The target is a Mut7-C RNAse domain-containing protein.

Target sequence: MENPLFLTQTHLSRVALWLTLFGYPTKVVTKLTKKEISLCTGGRCKVLTTSRRLEKTLKNLKVEYLILPNWEDWKTQLCMVLKHFNLKPNLSLNYCPLCLGKLKPVTPEEVKGKIPEGALRCGKNFTICPFCGKVYWEGGHKRLMKKTLKQLKLRCGDLFNSL

Starting nanobody (VHH), numbered sequentially along the chain: QVQLQESGGGLVQPGGSLRLSCAASGFTVYDYDMSWVRQAPGEGREWVSGILEGDDDTDYADSVKGRFTIARDNVKNTLYLLMDSLKSDDTAVYYCAKDLGPPPVDFEAYVESWGQGTQVTVSS

Backbone model:
């Protein structure tokens, strides 16, 4: 199993998704129990949470962490992560959002029958997760992703004068 | 507790129109990216249309562009898909999705929650 860079909980799932899309694999768990946090000991991962109540446990286990304000929206929260850890918001699309496995390039012929025919004809840059078998490609809704990324970069620039 | 309930599907002749509804509870539709996704018999799920949180920017799959319209009613907390000029290729179960963000592809990792779906059948 590949080790994630970050560990977080379900209410930060949008932050986790975008971190993974930027090439920073981020695992989401239902609750950040002491058992789950212990998986990050020895520098194996960093914990993202909105719970100040976890801070004593995180310090005692010597797990690197960031406490995010729960009153901020997900874009602001993500910007805080990017700034705190000096991370770049550049789409890499190298990791499976489901299993965090490293994606492998494939040809349209290799995935024929696994995806809609319109995607085969119009899609680009096909990849597959070798662990879960999910196929990914660039399609027609990429425009909304680019718009969201632009809005995120503007938000981060406004908060921190640069990224 | 997030719940999504689709309705408005049915049997319709080619060229006909339908309006699908997705009633949401447990969250505010305006605050999230929302999508319609469909699954034809024997196929994977296909993204149909999406609307961004907060500003009503929308997009559509090429196969439905110009024929379908996504909209939401913030008072009723309901997402809509207005379908015009229906074709047999539009036959599918249609799902309302609460998205984590607009994905580059139609895959489950970008969807936080799904409804149970509503069947649309277009036949002559």
């Amino acid at each position: 199993m590949e080790n994630p860079l970050f560990l977080t909980q379900t209410h930060l799932s949008r932050v986790a998704l975008w971190l993974t899309l930027f090439g920073y694999p981020t695992k989401v768990v239902t609750k950040l129990t002491k058992k789950e946090i212990s998986l990050c000991t020895g520098g194996r991962c960093k914990v993202l949470t909105t719970s100040r109540r976890l801070e004593k446990t995180l310090k005692n286990l010597k797990v690197e962490y960031l406490i995010l304000p729960n009153w901020e929206d997900w874009k602001t929260q993500l910007c805080m992560v990017l700034k705190h850890f000096n991370l770049k918001p550049n789409l890499s699309l190298n990791y499976c959002p489901l299993c965090l496995g490293k994606l492998k390039p494939v040809t349209p012929e290799e995935v024929k029958g696994k995806i809609p025919e319109g995607a085969l004809r119009c899609g680009k840059n096909f990849t597959i997760c070798p662990f879960c078998g999910k196929v990914y490609w660039e399609g027609g809704h990429k425009r909304l992703m680019k718009k969201t990324l632009k809005q995120l970069k503007l938000r981060c620039g406004d908060l921190f004068n640069s990224l | 507790q997030v719940q999504l309930q689709e309705s408005g599907g049915g049997l319709v002749q080619p060229g006909g129109s339908l309006r699908l509804s997705c009633a949401a509870s447990g969250f505010t539709v305006y605050d999230y990216d929302m999508s319609w996704v469909r699954q034809a018999p024997g196929e994977g799920r296909e993204w149909v249309s999406g609307i961004l949180e907060g500003d009503d920017d929308t997009d559509y799959a090429d196969s439905v562009k110009g024929r379908f319209t996504i909209a939401r009613d913030n008072v009723k907390n309901t997402l809509y898909l207005l379908m015009d000029s229906l074709k047999s290729d539009d036959t599918a179960v249609y799902y309302c999705a609460k998205d984590l963000g607009p994905p580059p592809v139609d895959f489950e990792a970008y969807v936080e929650s799904w409804g149970q779906g509503t069947q649309v059948t277009v036949s002559s």

Nothing here comes from an experiment; the structures and outcomes are all computed predictions.

The first mutant is P102V in the binder's CDR3, where the proline rests against Leu144 and Met145 on a target helix. The P102V variant shows much poorer predicted binding, and it cannot be placed on the target with confidence. Valine is also small and nonpolar, so the likely loss is the proline ring itself, which restrains the backbone and may hold the loop in shape.

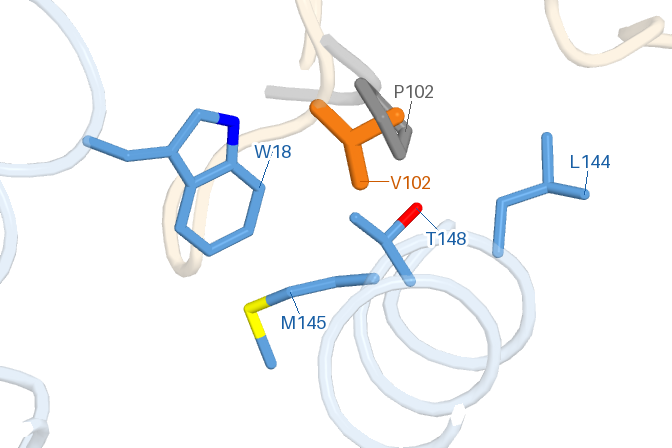
P102V, with the old side chain in gray, the new one in orange, and target Trp18, Leu144, Met145 and Thr148 in blue. In every panel, a dashed line is a polar contact in that particular model; the text counts only contacts that most of the models share.

L52N changes a CDR2 leucine that lies against target Leu144 and Lys147. Compared with the starting design, it is predicted to make a poorer binder. The asparagine only grazes those residues and neighboring Thr148. Leucine and the hydrocarbon stem of lysine offer a greasy surface, which a polar amide probably covers less well.

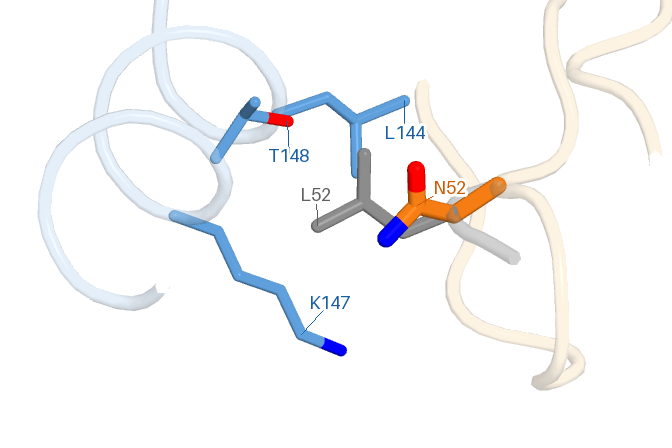
L52N beside target Leu144, Lys147 and Thr148.

Back in CDR3, G101I replaces a glycine that makes only glancing contact with target Leu17 and Trp18. Its computed affinity comes out far behind that of the starting design. No reliable pose emerges, so there are no new contacts to inspect. A bulky, beta-branched side chain may be more than this part of the loop can accommodate.

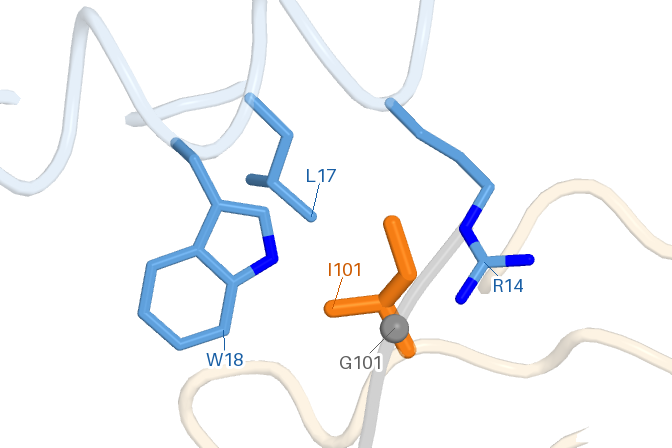
G101I with target Arg14, Leu17 and Trp18.

P104S swaps out the CDR3 proline that leans on target Met145. In the prediction, this mutation seems unfavorable to binding, and the nanobody's placement becomes uncertain. Serine is small and polar, so it plausibly offers the methionine too little nonpolar surface. The starting sequence remains the best design so far.

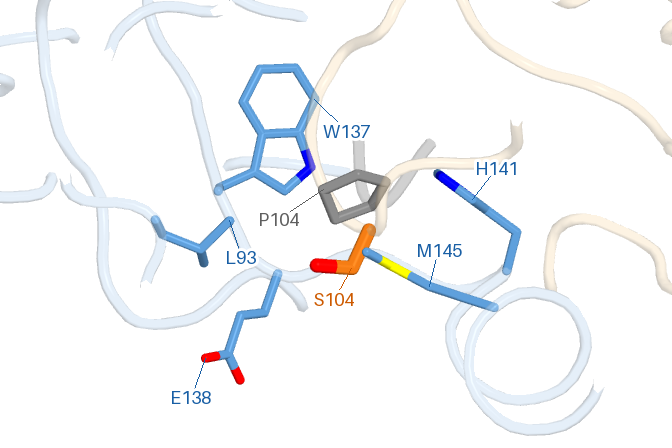
P104S among target Leu93, Trp137, Glu138, His141 and Met145.

G101A adds a methyl group to the CDR3 glycine that brushes target Leu17 and Trp18. This variant shows much better predicted binding and becomes the best design so far. Ala101 now sits against Trp18, although binder Val105 loses its contact with target Tyr136. Taken together with G101I, this suggests a small gap beside the tryptophan, with room for a methyl but not for isoleucine. Alanine may also steady a backbone that glycine leaves flexible.

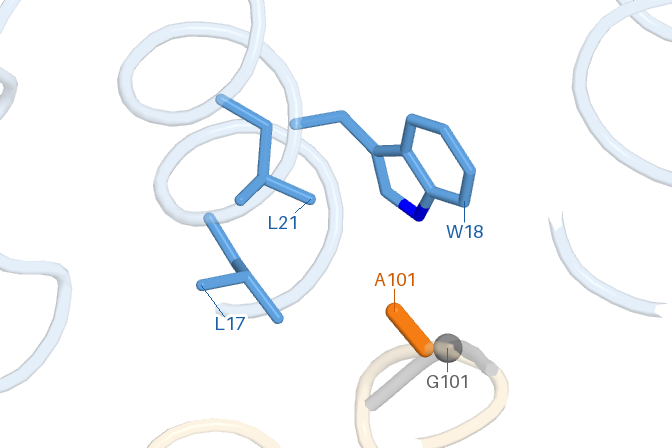
G101A next to target Leu17, Trp18 and Leu21.

With Ala101 carried forward, P104F puts an aromatic ring in place of the CDR3 proline touching target Met145. Against the best design so far, it is predicted to leave a far poorer binder. The mutant has no well-defined position on the target. One reading is that the loop, in this sequence, cannot present so large a side chain without disturbing its fit.

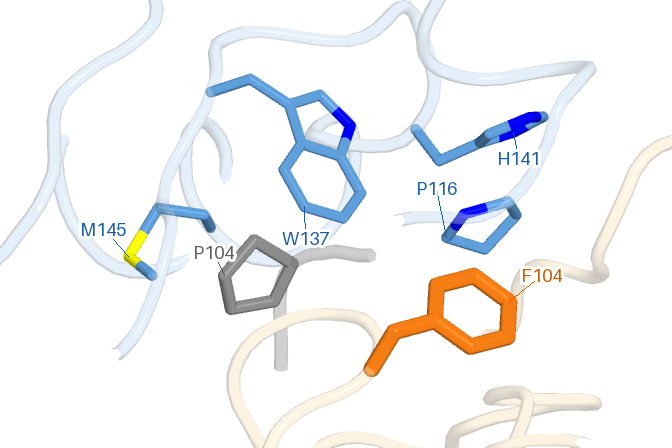
P104F laid onto the earlier design's pose, with target Pro116, Trp137, His141 and Met145.

L100N alters the CDR3 leucine nestled against Ser13, Arg14 and Leu17 on a target helix. Its modelled affinity falls far behind that of the G101A design, and no trustworthy complex results. Asparagine is close to leucine in size, so the likely problem is polarity, much as with L52N.

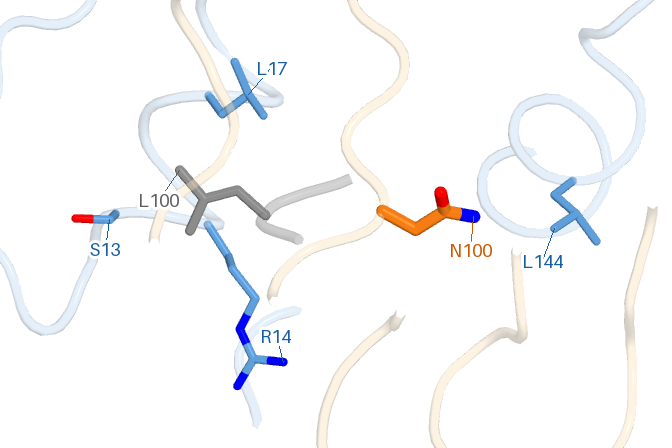
L100N superimposed on the earlier design's pose, with target Ser13, Arg14, Leu17 and Leu144.

E108Y replaces a CDR3 glutamate that lies along target Lys134 and forms a salt bridge with it. Placed in the best design so far, it appears strongly unfavorable to predicted binding. The binding mode is left unresolved. Tyrosine removes the negative charge and adds bulk, and either change could be responsible.

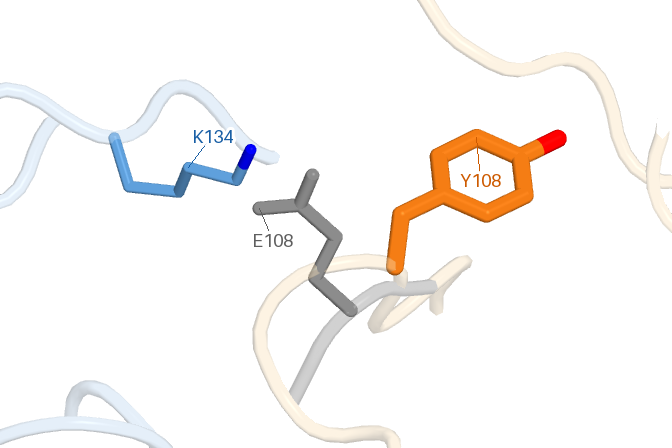
E108Y laid onto the earlier design's pose, beside target Lys134.

V105G removes the side chain of a CDR3 valine that rests on target Trp137. The variant shows better predicted binding, so Gly105 joins Ala101 in the best design so far. The glycine makes a backbone hydrogen bond to target His141, and binder Pro104 gains a backbone-to-backbone hydrogen bond with target Gly139. Glycine can adopt angles that valine cannot, which probably lets the main chain settle against this target loop and outweighs the lost side-chain contact.

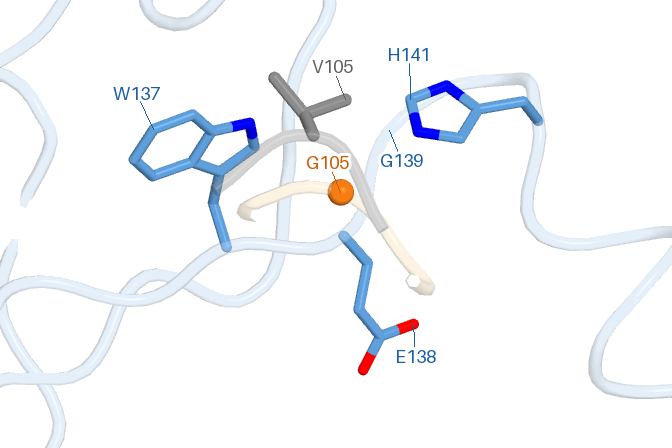
V105G with target Trp137, Glu138, Gly139 and His141.

Over in CDR1, Y32P changes a tyrosine that lies against target Arg14. Relative to the G101A/V105G design, it is predicted to give a weaker binder. Proline hardly reaches the arginine, and the backbone hydrogen bond from binder Asp31 to that residue disappears. Binder Asp59 also loses its salt bridge with target Arg143. The broad aromatic ring likely suits the long arginine side chain, and proline may reshape CDR1 as well.

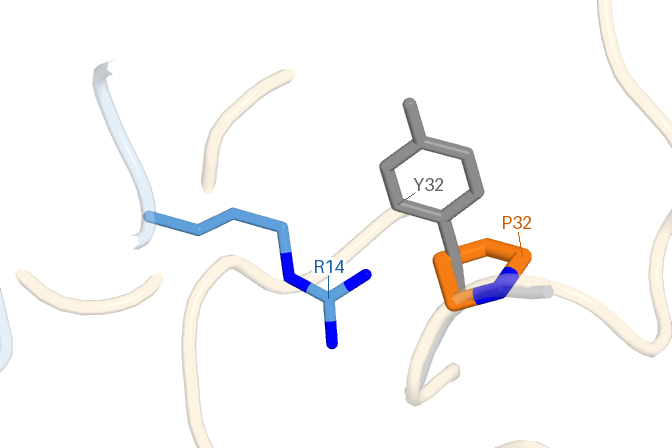
Y32P beside target Arg14.

P104F now goes into the design carrying Ala101 and Gly105, where Pro104 touches target Met145 and shares a backbone hydrogen bond with target Gly139. Its computed affinity comes out ahead, making this the best design so far. Phe104 keeps that hydrogen bond and contacts target Leu91, Leu93, Glu138, Lys142 and Met145. Binder Leu100 gains a backbone hydrogen bond to target Trp18, while the salt bridges from binder Asp59 to target Arg143 and from binder Glu108 to target Lys134 are lost.

The only difference from the earlier P104F mutant is glycine instead of valine at 105. The likely explanation is that glycine gives the loop enough freedom to seat the ring in a largely hydrophobic patch. A rejected mutation can be worth retesting once its neighbor changes.

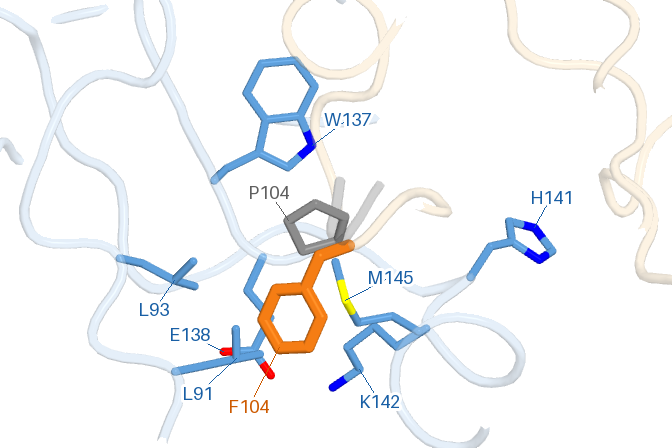
P104F among target Leu91, Leu93, Trp137, Glu138, His141, Lys142 and Met145.

With Phe104 retained, P102M replaces the CDR3 proline on target Leu144 and Met145. This mutation seems unfavorable to binding in the model. Methionine keeps both contacts, but binder Leu100 loses its hydrogen bond to target Trp18, and binder Phe104 slips off target Leu91. As with P102V, this suggests that the proline helps position its neighbors, a job that hydrophobicity alone does not do.

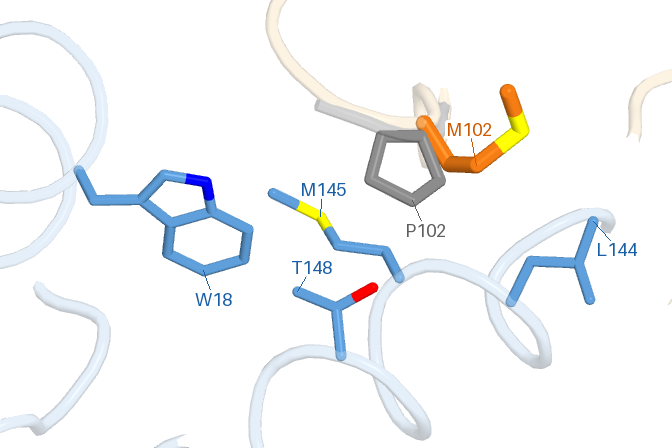
P102M with target Trp18, Leu144, Met145 and Thr148.

D59M changes a CDR2 aspartate that, in the best design so far, touches target Leu144. The variant shows much poorer predicted binding and has no dependable pose. The contacts do not explain this well, since the salt bridge to target Arg143 is already absent and methionine should suit a leucine. Negative charge near this basic helix may still matter.

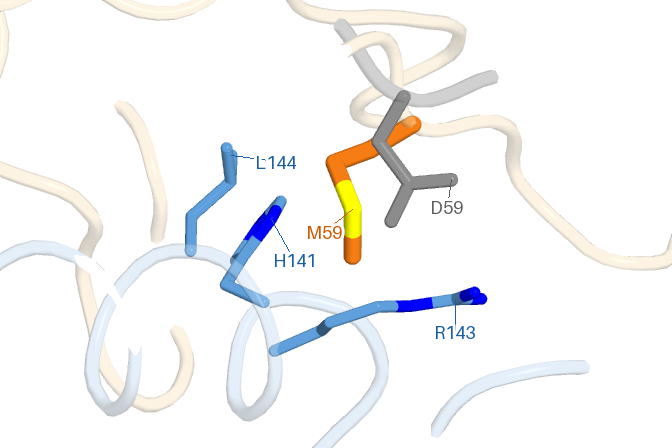
D59M near target His141, Arg143 and Leu144.

D106Y replaces a CDR3 aspartate that forms a salt bridge with target Lys134 and sits against target Tyr136. Set against the best design so far, it is expected to leave a far weaker binder. Where the mutant would dock is unclear. With binder Glu108 no longer paired to the lysine, Asp106 is probably its main charge partner, and a large neutral ring cannot fill that role.

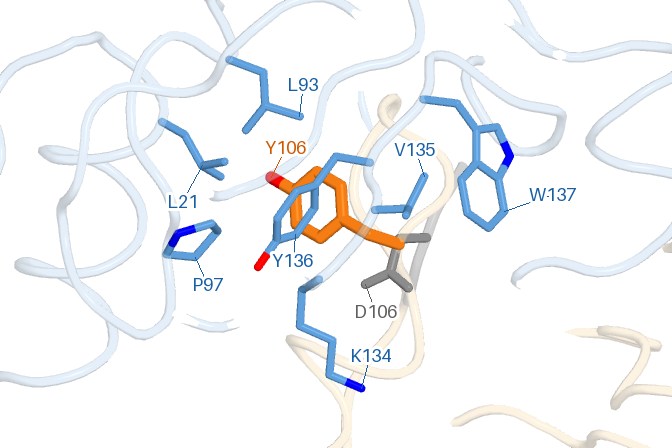
D106Y with target Leu21, Leu93, Pro97, Lys134, Val135, Tyr136 and Trp137.

A101G returns the CDR3 alanine that rests on target Trp18 to glycine. Its predicted affinity comes out far behind the best design so far, so alanine stays. Glycine only skims target Leu17 and Trp18, and binder Leu100 loses both its packing against Leu17 and its hydrogen bond to Trp18. Binder Asp57 also stops packing against target Lys147. The salt bridge from binder Glu108 to target Lys134 returns but evidently does not compensate. The methyl seems to help seat the surrounding loop as well as fill a gap.

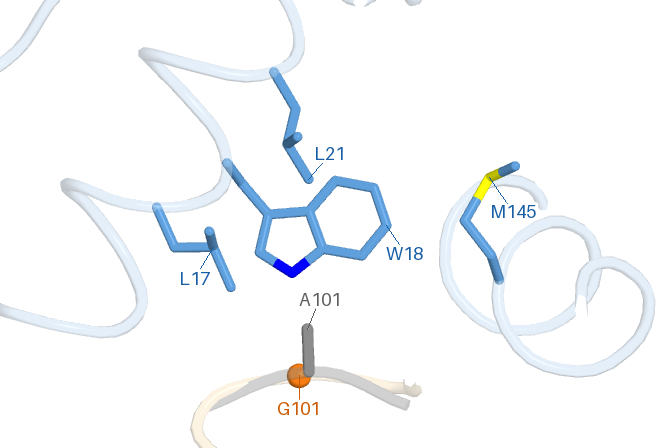
A101G beside target Leu17, Trp18, Leu21 and Met145.

The best design overall carries G101A, P104F and V105G. It is predicted to bind far better than the starting nanobody, with a confidently modelled interface.

Final sequence: QVQLQESGGGLVQPGGSLRLSCAASGFTVYDYDMSWVRQAPGEGREWVSGILEGDDDTDYADSVKGRFTIARDNVKNTLYLLMDSLKSDDTAVYYCAKDLAPPFGDFEAYVESWGQGTQVTVSS

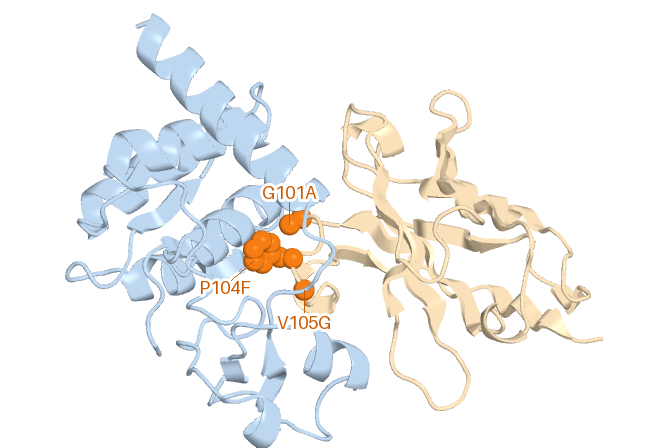
The whole final complex, with the target in pale blue, the binder in pale orange, and the side chains that differ from the start as orange spheres.

For this target, the predictions favor a CDR3 that lays closely fitted nonpolar side chains across the helices bearing Leu17, Trp18, Leu144 and Met145. On the binder, that means leucine at 100, a small alanine at 101 and a rigid proline at 102. Phenylalanine at 104 extends the interface to target Leu91 and Leu93, provided it has the flexible Gly105 beside it. Outside CDR3, the models prefer hydrophobic Leu52 against target Leu144 and Lys147, and aromatic Tyr32 against target Arg14.

Around that core, they favor acidic binder residues near the target's basic ones. Asp59, Asp106 and Glu108 each fare much better than the one replacement tried, though only Asp106 keeps a salt bridge in the final model. Binder Glu53, Asp55 and Asp57 also form salt bridges, and Ala109 and Tyr110 add packing, but these positions are untested.

The predictions argue against polar substitutions at 52, 100 and 104, glycine or a bulky branched residue at 101, proline at 32, replacing Pro102, and trading the acidic residues for large neutral ones. They also disfavor Phe104 beside Val105, so those positions are best designed together.